Tuning a minibinder against an Alteromonas YqcC family protein

The target is a YqcC family protein from Alteromonas, possibly a single domain of it.

Target sequence: MVNQVYQDMASAIETLVLLMDNEGLWPSTNSTDAEPSETALRSQVPFALDTMGFESWLAYVFIPKMKHILSAQMPIPSMSITPAAEQYFTQAPPAILDQLKTIDGLSSKANLNE

Starting minibinder, 90 residues: SLSRRIIIIFLRYARSALRRLGVRVPDGEVPDSMSEEEIREFAEELLRAVEEYERENGLEEDEDEDDWTSDGIRYHIRRFLRLLLRQFNQ

The target's site includes a loop from Gln44 to Asp50, the helical residues Trp57, Phe62 and Lys65, and a stretch from Pro77 to Tyr88 that passes from loop into helix. All structures and binding effects here come from computation, not experiment. Each candidate mutates the working design, meaning the best binder so far, and is compared with it.

In what direction, if any, would I9K, Y13L and A17V, all in the first helix, move binding? Result: Predicted binding stays put, and the mutations are dropped. Lys9 keeps isoleucine's contact with target Leu49 but loses Gln87 and Tyr88. Leu13 gives up target Pro83 while still covering Phe47, Ala84, Gln87 and Tyr88, so a smaller hydrophobic side chain seems able to do much of tyrosine's job. Position 17 only grazes the target either way.

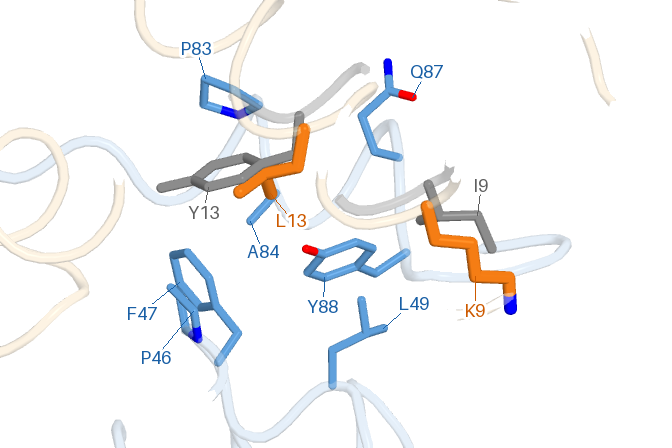
Y13L and I9K near target Phe47, Leu49, Gln87 and Tyr88, with old side chains gray, new ones orange and target residues blue. These views use one predicted model apiece and draw its polar contacts as dashes; a bond that most other predictions lack is treated as absent in the text.

Does the Y13N variant lose affinity for the target? Result: Yes, predicted affinity falls sharply, and Tyr13 stays. Its ring lies against target Phe47, Pro83, Ala84, Gln87 and Tyr88, whereas the asparagine variant cannot be placed reliably. A short polar amide is probably a poor cover for this largely nonpolar patch.

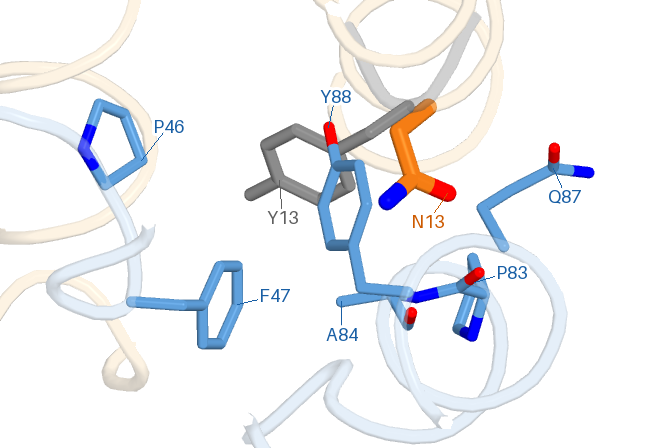
Y13N beside target Phe47, Pro83, Ala84 and Tyr88.

Can W68E, in the loop before the third helix, be regarded as beneficial? Result: No, it is computed to be inconsequential and is not kept. Glutamate loses tryptophan's contacts with target Met66 and Pro77, but still meets Phe47, Trp57, Phe62, Met79 and Ile81 and keeps the backbone hydrogen bond to Ser80. A new salt bridge to target Lys65 may offset the lost ring.

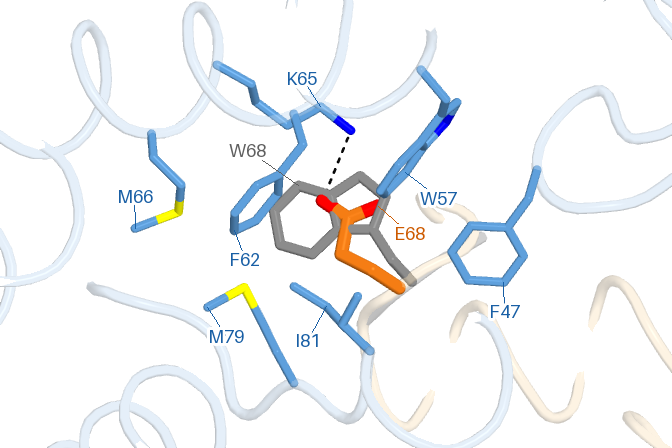
W68E among target Phe47, Trp57, Phe62 and Lys65.

What happens to binding when the same loop carries D67A? Result: Binding is predicted to deteriorate, so Asp67 stays. Alanine still touches target Pro46, but its methyl group cannot make aspartate's hydrogen bond to the backbone of target Phe47, a likely reason for the decline.

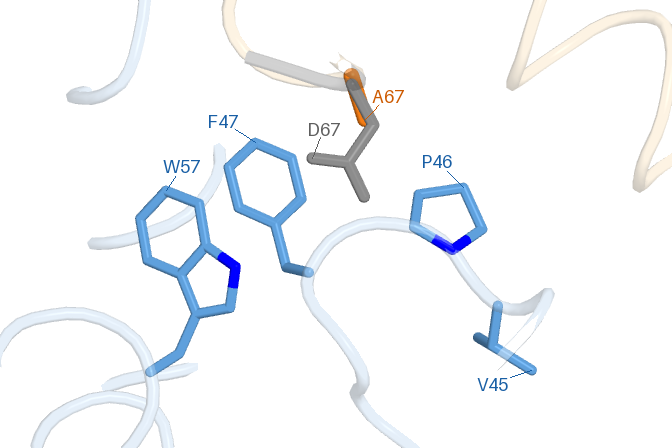
D67A next to target Pro46, Phe47 and Trp57.

Which way, if any, would L83M in the third helix move binding? Result: Neither way in the model, and it is set aside. Leucine and methionine both just brush target Gln44, so this exchange of similar nonpolar side chains alters little.

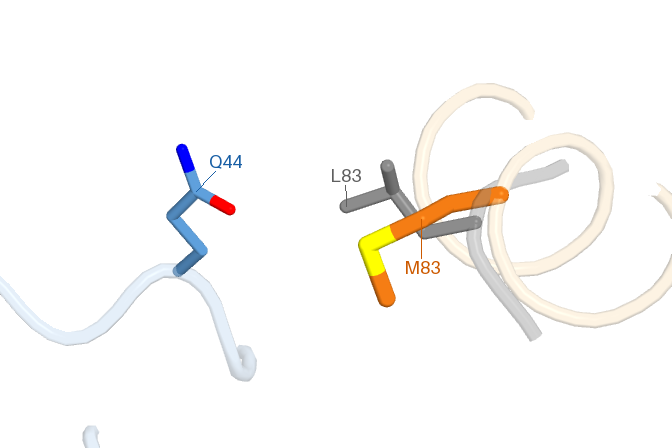
L83M near target Gln44.

Does the F10L variant, altered in the first helix, lose affinity? Result: No, it gains predicted affinity and becomes the working design. Phenylalanine rests on target Pro46, while leucine reaches both Pro46 and Leu49, perhaps because a branched side chain fits this loop better than a flat ring. Elsewhere, binder Arg5 gains a hydrogen bond to the backbone of target Tyr88 and binder Arg79 meets Gln44, though binder Ile6, Ile9 and Tyr13 give up some packing.

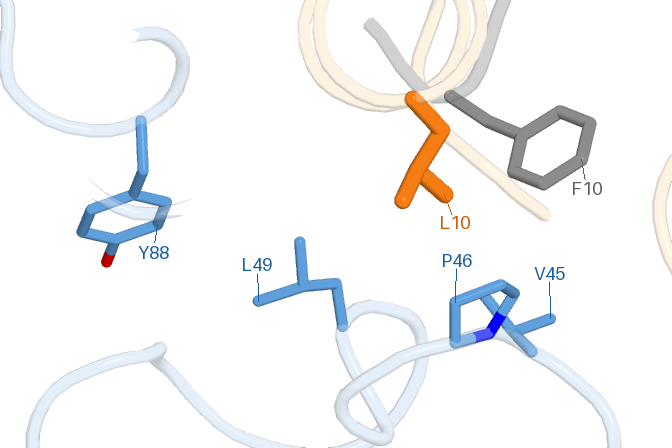
F10L beside target Val45, Pro46 and Leu49.

Can L2D, T69R and I73Y together be regarded as beneficial? Result: No, they are predicted to be highly detrimental and are discarded. No dependable bound arrangement emerges. Binder loop residues Leu2 and Thr69 normally touch target Val45 and Asp50, and target Pro77, respectively, while Ile73 in the third helix skims Ser80. Aspartate at position 2 might repel target Asp50, but any of the mutations could be responsible.

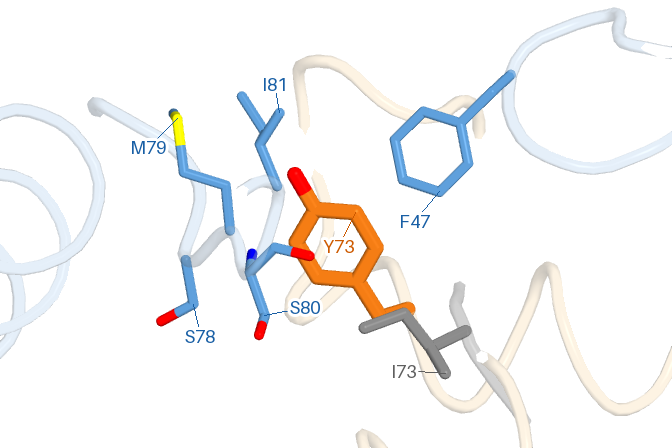
I73Y near target Ser78, Met79 and Ser80.

What happens to binding when the binder carries Y13E? Result: Modelled binding deteriorates severely, and tyrosine is retained. As with asparagine, the complex cannot be modelled with confidence. Putting a charge against target Phe47, Pro83 and Ala84 would probably cost the carboxylate its water with little in return.

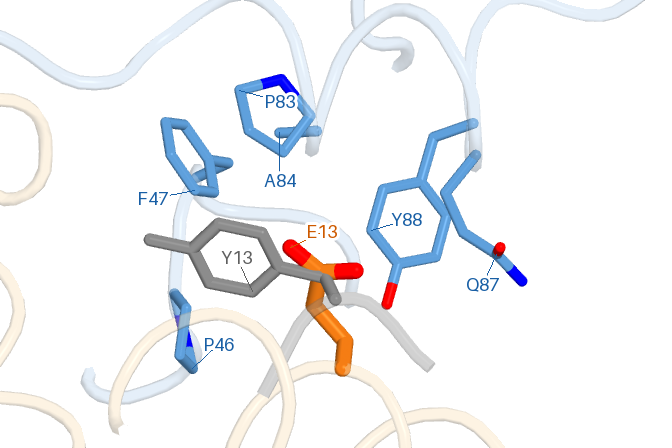
Y13E facing target Phe47, Pro83 and Ala84.

In what direction would Y13L, D67G and H76Y move binding? Result: Predicted binding holds about level, and the working design stands. Leu13 keeps tyrosine's packing on target Phe47, Pro83 and Ala84 and adds Gln87. Gly67 loses the hydrogen bond to target Phe47, while Tyr76 in the third helix lies against Gln44 and Pro46, where histidine only grazes Pro46. Gains and losses may cancel.

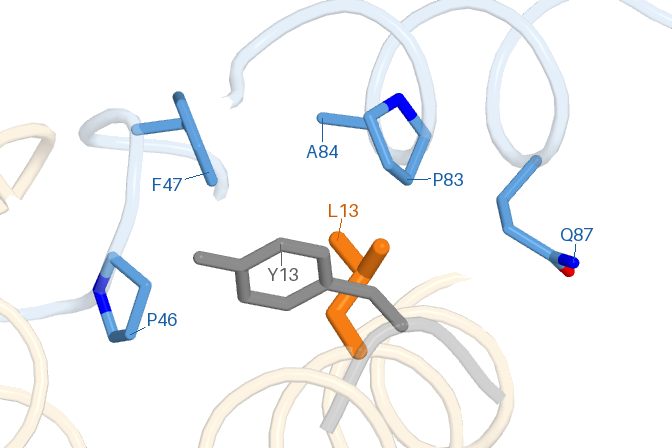
Y13L against target Phe47, Pro83, Ala84 and Gln87.

Does the W68D variant lose affinity? Result: Yes, a great deal of predicted affinity is lost, so it is rejected. Aspartate makes no lasting contact in place of tryptophan's, the binder shifts, and binder Asp66, Asp67 and Thr69 lose their holds on target Lys65, Phe47 and Pro77. Since glutamate is tolerated in the starting design, charge alone is an unlikely cause. Aspartate may be too short to pack in the pocket and reach target Lys65.

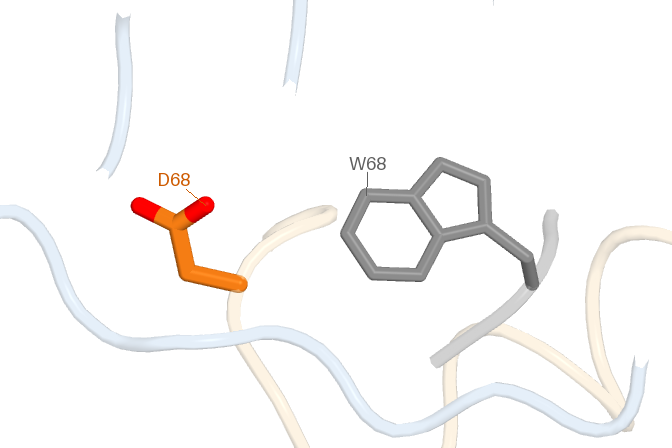
W68D, with the old binder laid onto the new pose and no target residue close enough to draw.

Can E45Q, in the second helix, be regarded as beneficial? Result: No, its computed effect is negligible, and it is left out. Neither side chain has a persistent contact with the target, which probably explains why removing the charge matters so little.

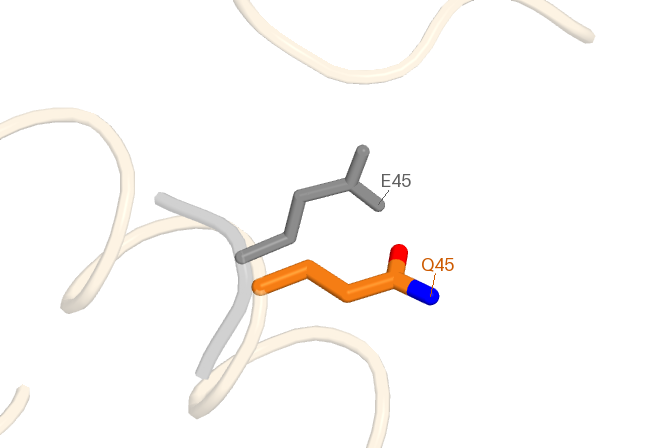
E45Q, with no target residue near enough to show.

What happens to binding when the binder carries D67M? Result: It is expected to weaken, and Asp67 again stays. Methionine lies against target Pro46 and Phe47 but forfeits the hydrogen bond to the Phe47 backbone. Together with alanine, this suggests that nonpolar contact here does not replace that bond, although the glycine candidate holds level with other mutations present.

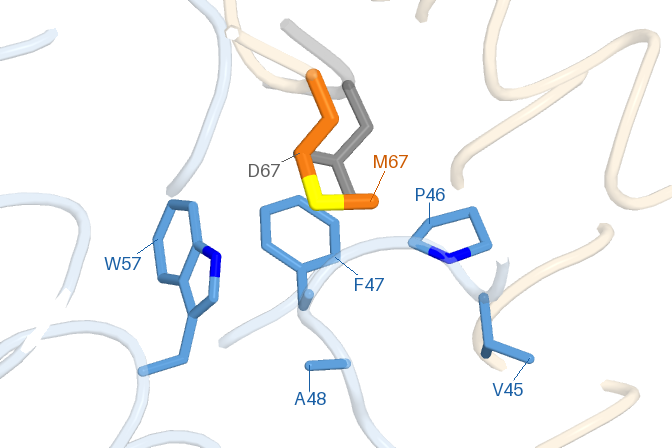
D67M beside target Pro46, Phe47 and Trp57.

Which way would R12I in the first helix, with F80W and L83Q in the third, move binding? Result: Downward in the prediction, and none is adopted. Ile12 touches target Gln87 as arginine does, Trp80 adds target Val45 to phenylalanine's contact with Pro46, and Gln83 draws back from target Gln44. These modest changes do not clearly explain the loss or single out a mutation.

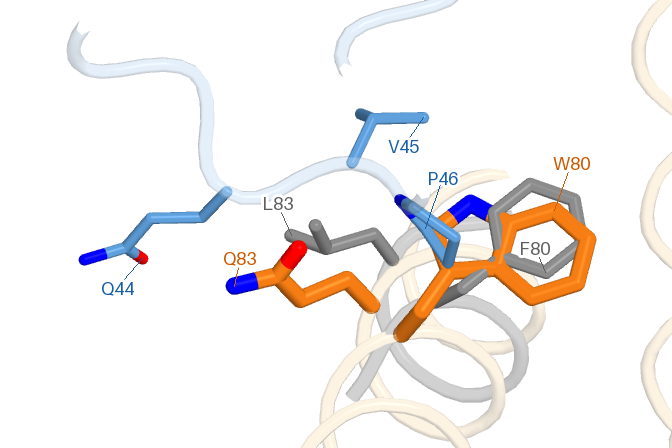
F80W and L83Q along target Gln44, Val45 and Pro46.

Does the variant with I6T, W68F and R79I lose affinity? Result: No, predicted affinity rises, and all three enter the working design. Thr6 in the first helix keeps the contact with target Leu49. Phe68 touches less than tryptophan but retains target Trp57, Phe62, Lys65, Met79 and the backbone bond to Ser80. Ile79 in the third helix has less contact with target Gln44 than arginine, and binder Asp66 now packs against target Lys65. The smaller ring may seat the loop better, but the contacts do not settle which mutation helps.

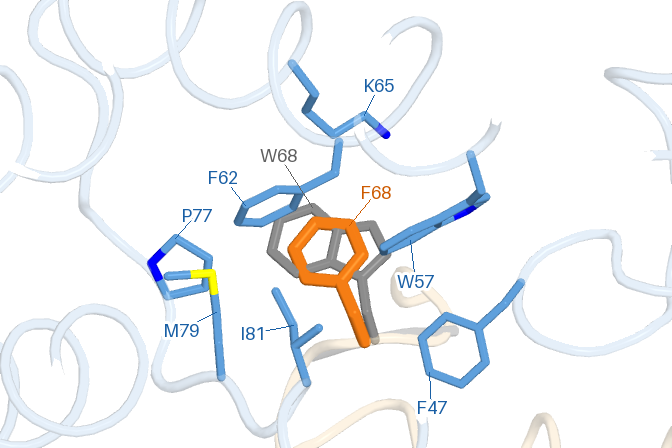
W68F among target Trp57, Phe62, Lys65 and Met79.

Can D66F, I73V and I79M be regarded as beneficial? Result: No, the model finds them strongly detrimental, and they are dropped. Phe66 still touches target Lys65 but cannot form aspartate's salt bridge. Val73 skims target Ser80 much as isoleucine does, and Met79 loses a marginal contact with Gln44. The broken charge pair is the likeliest cause, though it is not tested alone.

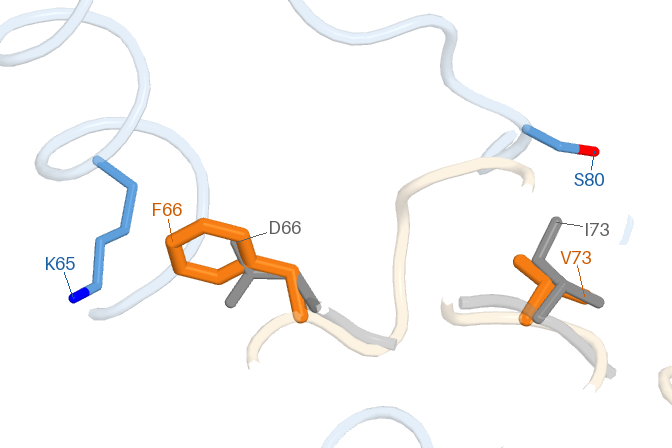
D66F and I73V near target Lys65 and Ser80.

What happens to binding when the binder carries S70P, at the start of the third helix? Result: Predicted binding improves, and Pro70 joins the working design. Proline gives up serine's hydrogen bonds to target Ser78 yet still rests against it. Binder Asp67 gains a hydrogen bond to target Trp57 and packing on Phe47, and binder Tyr13 reaches Pro46. Proline often suits a helix's first turn, and its rigidity may position the preceding loop.

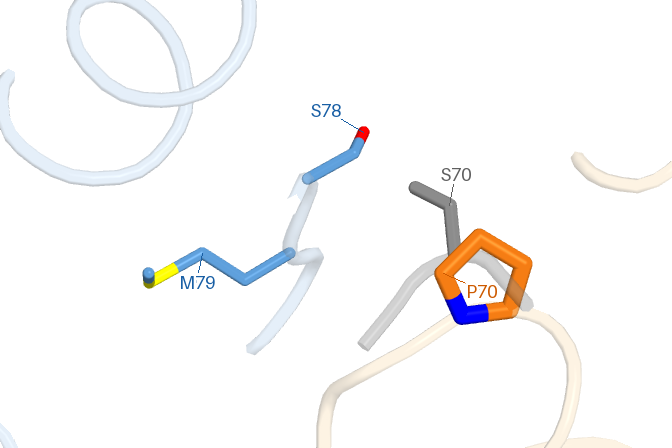
S70P next to target Ser78 and Met79.

In what direction would Y13W move binding? Result: Steeply downward in the prediction, so Tyr13 remains. Tryptophan keeps target Pro46, Phe47, Pro83 and Ala84 but loses Gln87. Binder Asp67 also loses its hydrogen bond to target Trp57, and binder His76 lets go of Gln44 and Pro46. The larger ring may crowd the interface and loosen these other contacts.

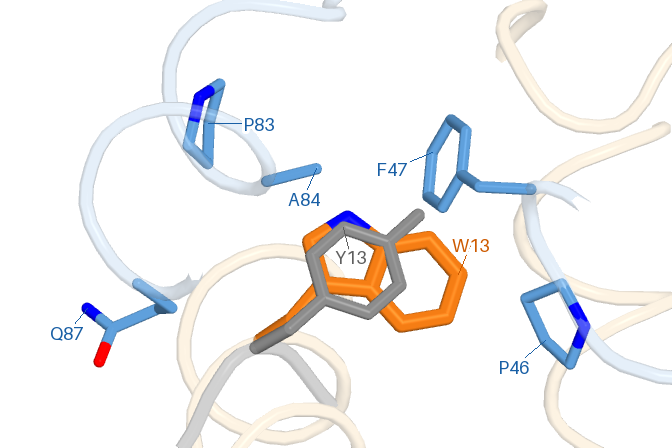
Y13W against target Pro46, Phe47, Pro83 and Ala84.

Does the L83E variant lose affinity? Result: Yes, computed affinity drops, and Leu83 stays. Leucine only brushes target Val45, and glutamate has no stable contact. Binder Ile9, Asp67 and His76 also lose packing on target Tyr88, Trp57 and Pro46, respectively. With methionine tolerated, this edge position may prefer a nonpolar side chain, possibly for the binder's own packing.

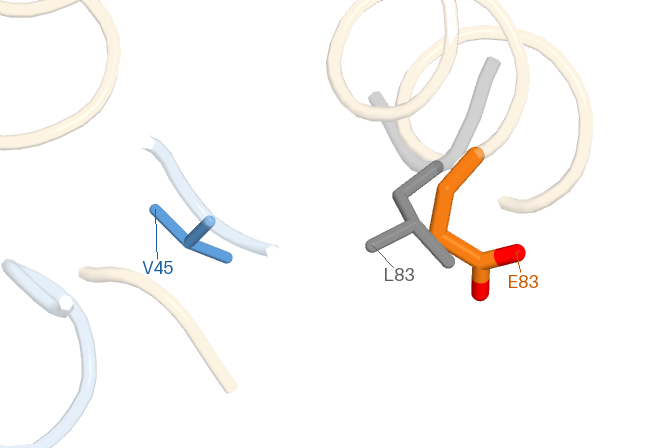
L83E near target Val45.

The best design overall carries I6T, F10L, W68F, S70P and R79I. It is predicted to bind far better than the start, with a confidently modelled interface.

Final sequence: SLSRRTIIILLRYARSALRRLGVRVPDGEVPDSMSEEEIREFAEELLRAVEEYERENGLEEDEDEDDFTPDGIRYHIRIFLRLLLRQFNQ

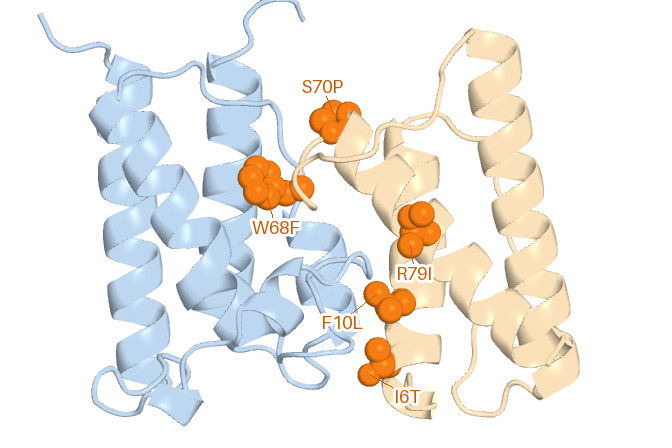
The final complex, with the target pale blue, the binder pale orange and side chains that differ from the start as orange spheres.

Against this target, the predictions favor well-fitted nonpolar side chains on the binder's first helix: leucine at 10 against target Pro46 and Leu49, and tyrosine at 13 over target Phe47, Pro83 and Ala84. Leucine at 13 appears tolerable in combinations, while asparagine, glutamate and bulky tryptophan are best avoided.

In the binder's loop, they favor aspartate at 66 facing target Lys65, and aspartate at 67 hydrogen bonding to target Phe47 and Trp57, where alanine and methionine fall short. Position 68 seems to need enough reach to enter the pocket by target Trp57, Phe62 and Met79. Phenylalanine, tryptophan and even glutamate manage this in the models, but aspartate does not. Proline is preferred at 70, and position 83 is best kept nonpolar. Throughout, the predictions favor fit and well-placed polar groups over sheer side-chain size.